User: The target is the bacterial small ribosomal subunit protein bS20: MANTKTAKKQILVSRRNQERNVHFKTMLKTSIKKARTAMAGEDKEAAKAALDAAVKRIYKSATKRLIKKQNASRKVSRLMLAFNRQFGEKAEA

The starting design is this 91-residue minibinder: SLEELLREYLVRSALYDIEDQADDLAEHADDILIANKRNAAVRRLAARAKAQFDEVMVVIKSGDSFSDVRRARVLLRDLRATVRETERRAQ

Predicted starting complex, target first:
Amino acid sequence: MANTKTAKKQILVSRRNQERNVHFKTMLKTSIKKARTAMAGEDKEAAKAALDAAVKRIYKSATKRLIKKQNASRKVSRLMLAFNRQFGEKAEA
Amino acid sequence: SLEELLREYLVRSALYDIEDQADDLAEHADDILIANKRNAAVRRLAARAKAQFDEVMVVIKSGDSFSDVRRARVLLRDLRATVRETERRAQ
Repeated sequence: MANTKTAKKQILVSRRNQERNVHFKTMLKTSIKKARTAMAGEDKEAAKAALDAAVKRIYKSATKRLIKKQNASRKVSRLMLAFNRQFGEKAEA
Repeated sequence: SLEELLREYLVRSALYDIEDQADDLAEHADDILIANKRNAAVRRLAARAKAQFDEVMVVIKSGDSFSDVRRARVLLRDLRATVRETERRAQ
């Protein structure tokens, strides 16, 4: 390595960024889990609110480049399908 | 030391990547389970996937070596296989 001081600084910056990203990923995971848990219940309004919050966080995570745009679209699609399976046919009654 | 800092960063980076993949697999298994609650084989396989996911997370939480990375990759491979089997039994 030609410049140990610069390399060390780069690693420390990368580690700080990694730690920040882990924090946001944890918030994302929590939001998705909350939505899936609500969808397993019977309260459609609570499930819709949790779904909307999760969708918003998924797209925000893609904007922050925590996840790829294609992965964000897949996660949203899966959540929408899960919601419709639980409530779409029943709620129509 | 620089070498120690780099090793620690690379180990954690690899473990976080494995965690991301494990999270996606666990979400997928849960989606299959929710859509197939009456299928006993799917229920059993999804429960196994959850147990395997928990094993991966134990290694992720405490891992600090490339040996831990290799162990987590083996557990991830097993989790992925279980989720694929869950998919097959669901349809």

Where do they meet?

Advisor: The binder's first helix lies along a helical, strongly basic surface. Its L2, L5, L6, Y9 and Y16 rest on the target's stretch from T4 to V22. Further along, its acidic side chains pair with the target's K25, K29, R36, R74, K75 and R78, and the following loop reaches the target's R85. All structures and outcomes here are computed, not measured in an assay. Each mutant is compared with the template, meaning the best design so far.

User: With L to W at position 2, is the mutant a tighter or a looser binder?

Advisor: Looser, by prediction. Near the start of the first helix, L2 rests against the target's T4, A7 and K8. Tryptophan keeps K8 and reaches I11 but leaves the other two, and the binder's L5 loses K8. The large ring probably fits this spot less well.

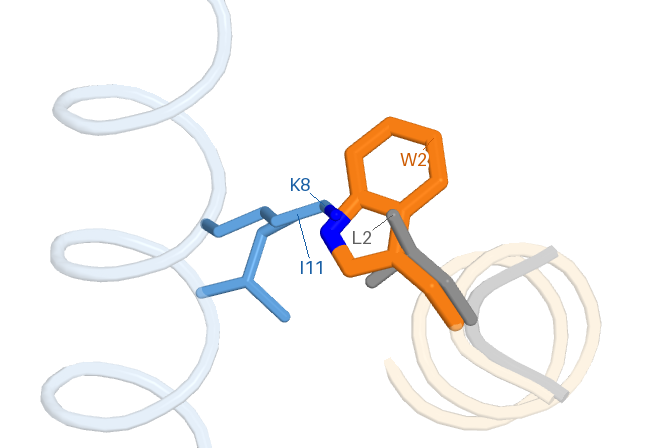
L to W at position 2 near the target's K8 and I11, with the old binder laid onto the new pose, the old side chain gray, the new one orange and target residues blue. These views use one predicted model apiece and draw its polar contacts as dashes; a bond that most other predictions lack is treated as absent in the text.

User: Does E to Y at position 8, with D to Q at position 20, make it bind better?

Advisor: No, it is predicted to bind far worse. These first-helix acids form salt bridges in the template, E8 with the target's R15 and D20 with its K25. The mutant cannot be placed with confidence. Losing two negative charges against a basic surface may be why, though neither substitution is isolated.

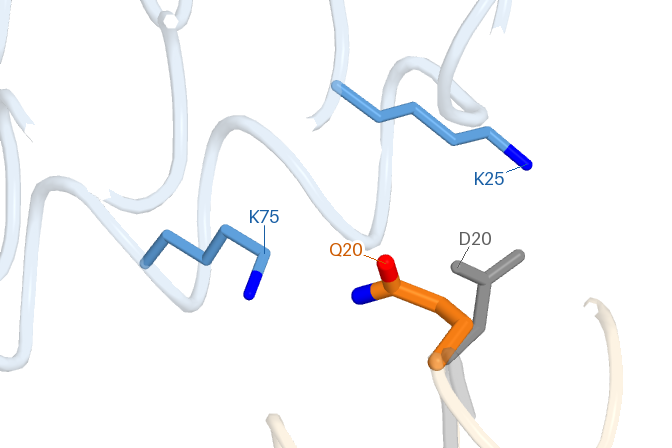
D to Q at position 20 with the target's K25 and K75, the mutant laid onto the template's pose.

User: Would L to E at position 5 be affinity-maturing?

Advisor: No, it erodes predicted affinity. L5 sits against the target's K8 and L12, while glutamate only grazes K8, I11, L12 and R15. Despite the nearby positive charges, this patch seems to favor a snug hydrophobic side chain.

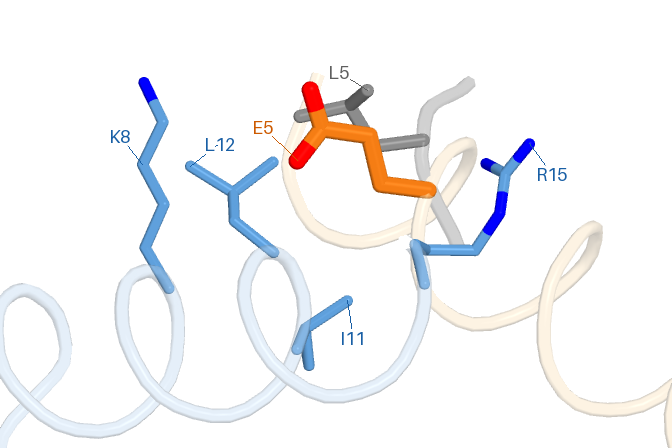
L to E at position 5 beside the target's K8, I11, L12 and R15.

User: Is S to T at position 13, with A to G at position 35, tighter or looser?

Advisor: Tighter in the prediction, so this becomes the template. In the first helix, S13 only brushes the target's Q18, whereas threonine hydrogen-bonds to it. In the loop, A35 leans on the target's R85, and glycine lightly touches R85 and Q86. The binder's H28 also gains a hydrogen bond to the target's R78, D30 meets its R36, and the D31 backbone bonds to its R85. Glycine may let the loop settle, but the credit belongs to the pair.

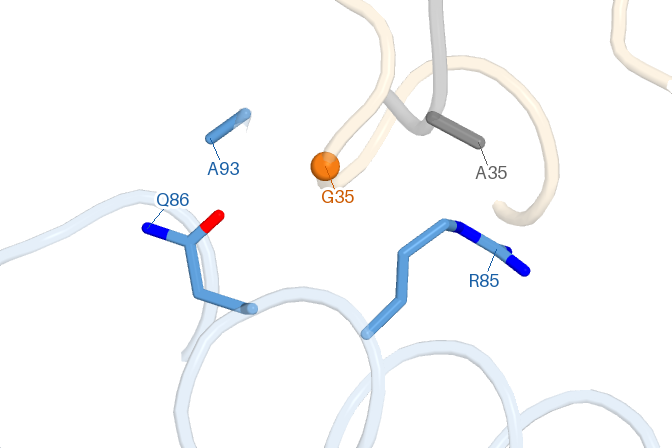
A to G at position 35 near the target's R85, Q86 and A93.

User: Does I to Q at position 34 improve binding?

Advisor: No, predicted binding falls. From the loop, I34 nestles among the target's R36, M39, A82 and Q86, with a backbone hydrogen bond to R85. Glutamine retains only a faint touch on R85, and the binder's D24 and D30 lose the target's K75 and R36, respectively. A polar amide seems a poor replacement for this hydrophobic anchor.

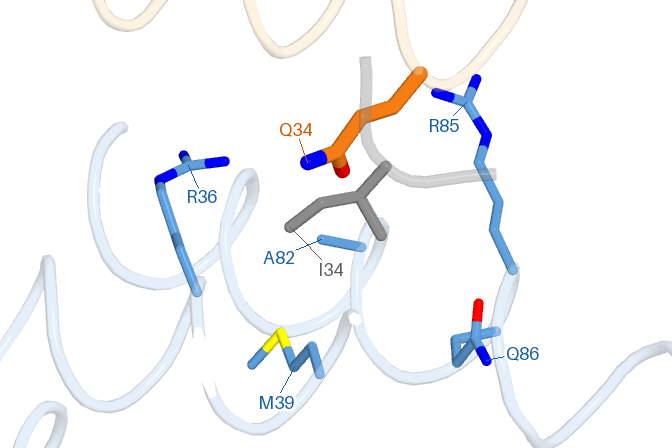
I to Q at position 34 with the target's R36, M39, A82, R85 and Q86.

User: Would N to R at position 36 mature affinity?

Advisor: Yes, predicted affinity rises, and the substitution joins the template. The binder's loop residue N36 hardly reaches the target's R85, while arginine lies against it. Arginines can stack despite their like charges, so the added contact may outweigh the repulsion.

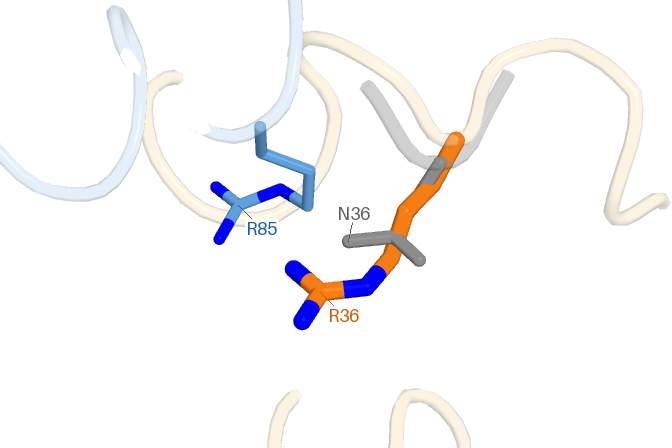
N to R at position 36 beside the target's R85.

User: What about E to F at position 8 with Y to R at position 16: tighter or looser?

Advisor: Much looser, as modelled. E8 only skims the target's R15 in this template, and phenylalanine finds no stable partner. Y16 covers the target's Q18 and V22, while arginine contacts and hydrogen-bonds to Q18 but leaves V22. The binder's Y9 and T13 lose Q18, and L5 loses the target's K8. Arginine may disturb the arrangement around Q18, though either substitution could be responsible.

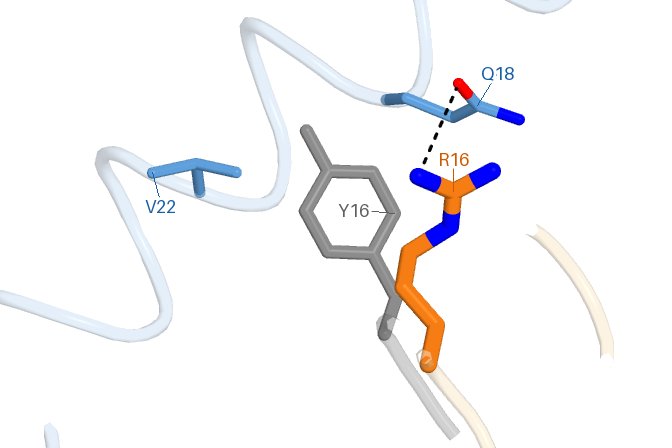
Y to R at position 16 with the target's Q18 and V22.

User: Does T to M at position 13 make it bind better?

Advisor: No, it is expected to bind worse. Methionine touches the target's Q18 but gives up threonine's hydrogen bond. The binder's Y9 also loses Q18, and I34 loses the target's Q86. A small hydroxyl side chain appears to suit this amide better.

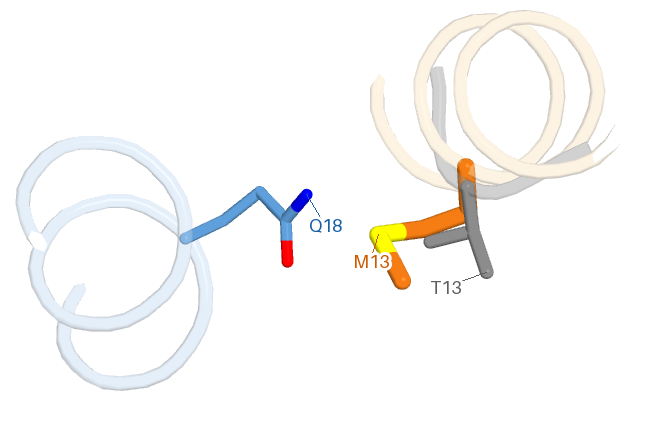
T to M at position 13 beside the target's Q18.

User: Is L to W at position 5 affinity-maturing?

Advisor: No, it erodes predicted affinity sharply. L5 now lies on the target's K8 and I11. Tryptophan contacts A7, Q10 and I11 and hydrogen-bonds to the A7 backbone, and the binder's E8 gains a salt bridge to the target's R15. However, L2 comes off the target's T4 and K8, and L6 off its I11. The ring probably displaces the neighboring leucines.

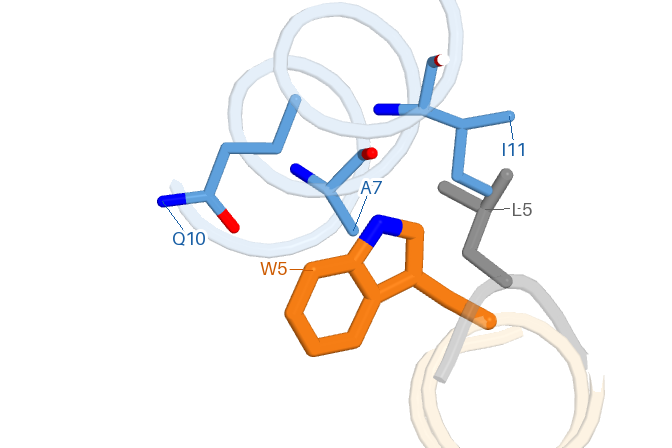
L to W at position 5 with the target's A7, Q10 and I11, the old binder laid onto the new pose.

User: Is Y to E at position 9, with I to L at position 34, tighter or looser?

Advisor: Far looser, by prediction. Y9 spans the target's I11, S14, R15 and Q18. Glutamate keeps I11, hydrogen-bonds to S14 and pairs with R15, but leaves Q18. Leucine at 34 touches the target's M39, A40 and Q86, giving up R36, A82 and the backbone bond to R85. The binder's E19 also loses its bridge to the target's K29. New polar contacts apparently cannot repay these losses, and the blame cannot be divided.

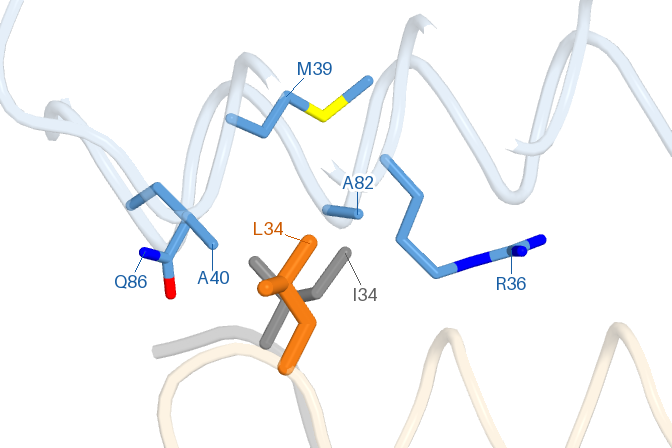
I to L at position 34 with the target's R36, M39, A40, A82 and Q86.

User: Does L to Y at position 5, with D to Q at position 31, improve binding?

Advisor: No, predicted binding is far worse. In the template, L5 contacts the target's K8 and I11, while D31, late in the first helix, touches R78, forms a salt bridge with R36 and bonds through its backbone to R85. The mutant docks differently, and neither new residue holds a lasting contact. Tyrosine may be too bulky, like tryptophan, but its effect is not isolated.

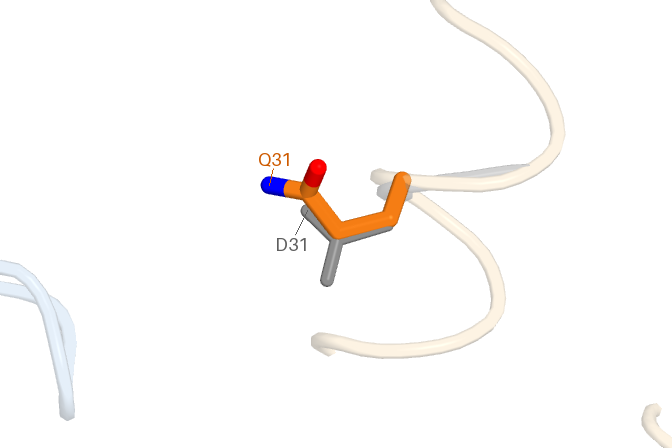
D to Q at position 31, with the old binder laid onto the new pose and no target residue close enough to draw.

User: Would D to L at position 31 mature affinity?

Advisor: Yes, it matures predicted affinity and is carried into the template. Leucine gives up the salt bridge to the target's R36 but still rests on R36 and R78, keeps the backbone bond to R85, and adds L79 and A82. The binder's D30 takes over the bridge. Leucine likely fills a hydrophobic hollow flanked by the arginine stems.

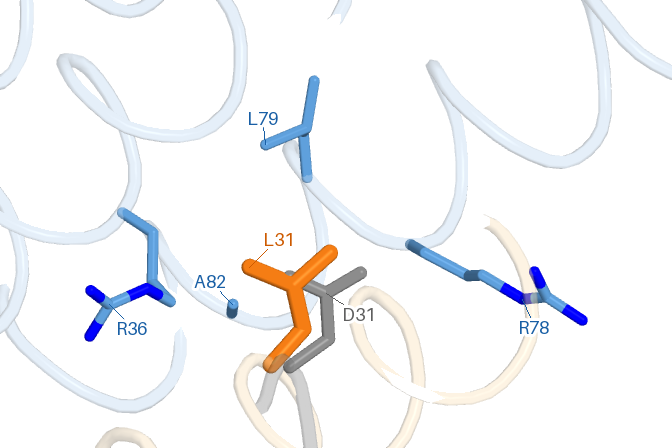
D to L at position 31 among the target's R36, R78, L79 and A82.

User: Is F to Y at position 53, with V to R at position 74, tighter or looser?

Advisor: Neither; predicted affinity is about the template's. These positions, in the binder's second and third helices, have no persistent target contact beforehand. Afterwards Y53 just grazes the target's K29, and the new arginine reaches nothing. The binder's I34 picks up the target's M39 and D30 loses its salt bridge, with no clear net effect.

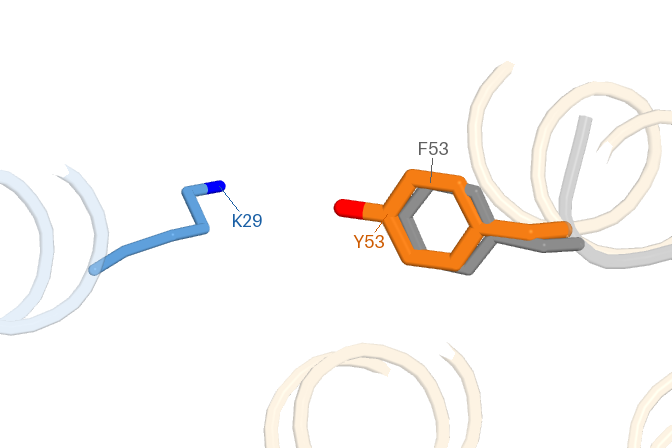
F to Y at position 53 near the target's K29.

User: Does E to A at position 3, with A to H at position 14, make it bind better?

Advisor: No, predicted binding stays about the same. Both lie in the first helix, but neither engages the target before or after.

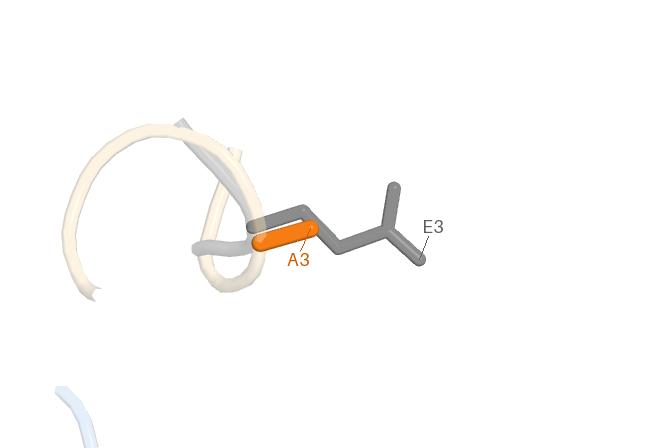
E to A at position 3, with no target residue near enough to draw.

User: Is E to A at position 3 affinity-maturing on its own?

Advisor: No, predicted affinity stays flat. This glutamate has no partner, which suggests that an acid's placement matters more than the binder's overall charge.

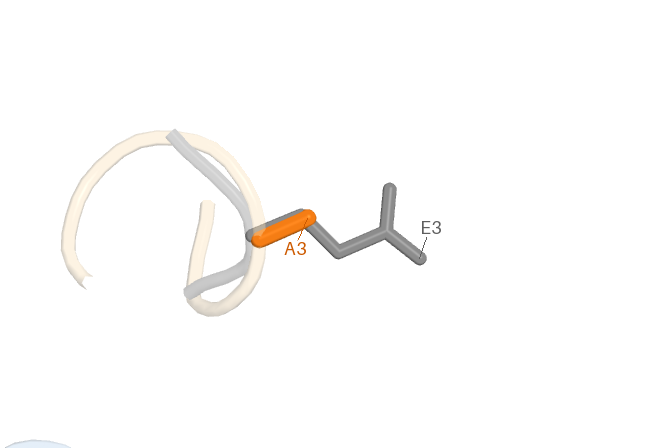
E to A at position 3 alone, with no target residue in drawing range.

User: With L to G at position 31, is it tighter or looser?

Advisor: Much looser in the prediction, with no reliable docking arrangement. Glycine removes the side chain that contacts the target's R36, R78, L79 and A82, and it may also destabilize the helix.

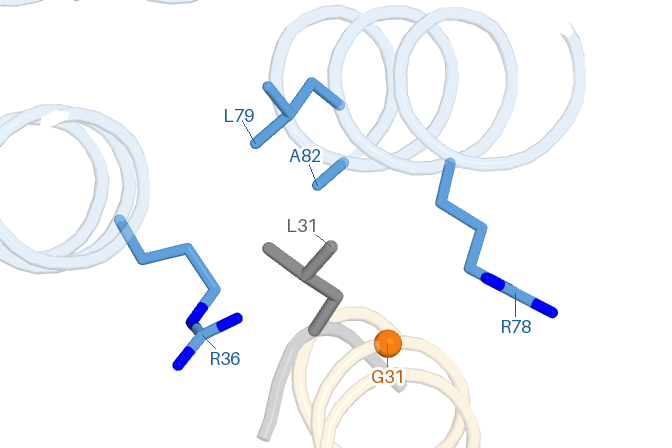
L to G at position 31 with the target's R36, R78, L79 and A82.

User: Does L to F at position 31 improve binding?

Advisor: No, it is predicted to bind worse. Phenylalanine keeps all of leucine's partners and adds the target's I32, so the contacts do not explain the drop. The rigid ring may fit less comfortably.

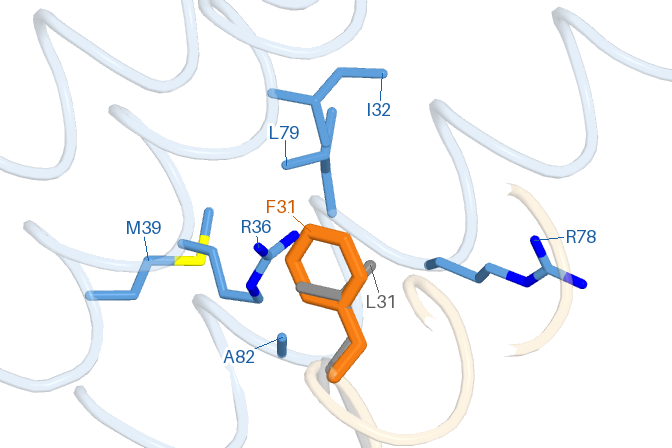
L to F at position 31 among the target's I32, R36, M39, R78, L79 and A82.

User: Would I to L at position 32 mature affinity?

Advisor: No, computed affinity is about level. At the end of the binder's first helix, either side chain only brushes the target's R85.

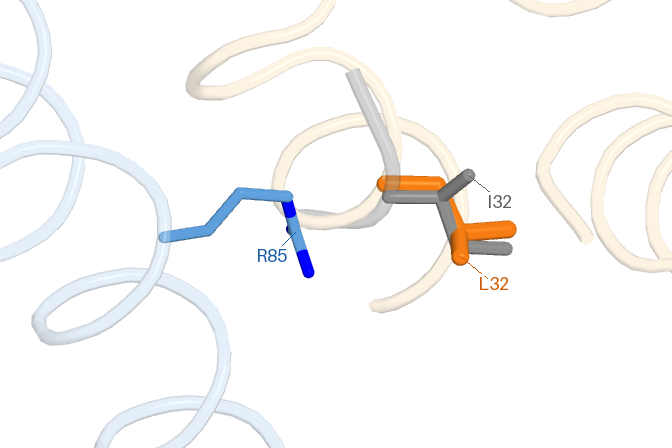
I to L at position 32 near the target's R85.

User: Which design comes out best overall?

Advisor: The one carrying S to T at position 13, D to L at position 31, A to G at position 35 and N to R at position 36. It is predicted to bind far better than the start, with a confidently modelled interface: SLEELLREYLVRTALYDIEDQADDLAEHADLILIGRKRNAAVRRLAARAKAQFDEVMVVIKSGDSFSDVRRARVLLRDLRATVRETERRAQ

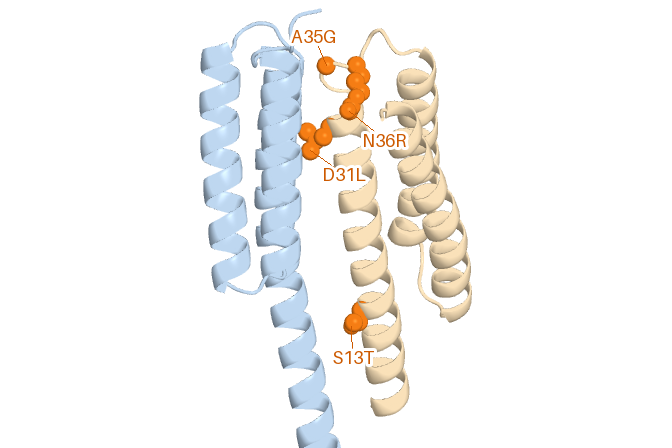
The final complex, with the target pale blue, the binder pale orange and side chains that differ from the start as orange spheres.

User: So what does this target want from a binder?

Advisor: The predictions favor a long helix with hydrophobic contacts at both ends and acids between. At one end, leucines at binder positions 2, 5 and 6 cover the target's T4 to L12. Tyrosines at 9 and 16 and a hydrogen-bonding threonine at 13 surround the target's Q18. The binder's E19, D20, D23, D24, E27 and D30 meet the target's lysines and arginines, although none is tested alone.

At the other end, they favor leucine at 31 against the target's L79 and A82, isoleucine at 34, and arginine at 36 against the target's R85. Glycine at 35 is supported only together with threonine at 13.

They disfavor tryptophan at 2 or 5, glutamate at 5, methionine at 13, glutamine at 34, and glycine or phenylalanine at 31. The substitutions tried at 3, 14, 32, 53 and 74 change little. Even on this basic target, predicted gains can come from a side chain that fits well without bringing an opposite charge.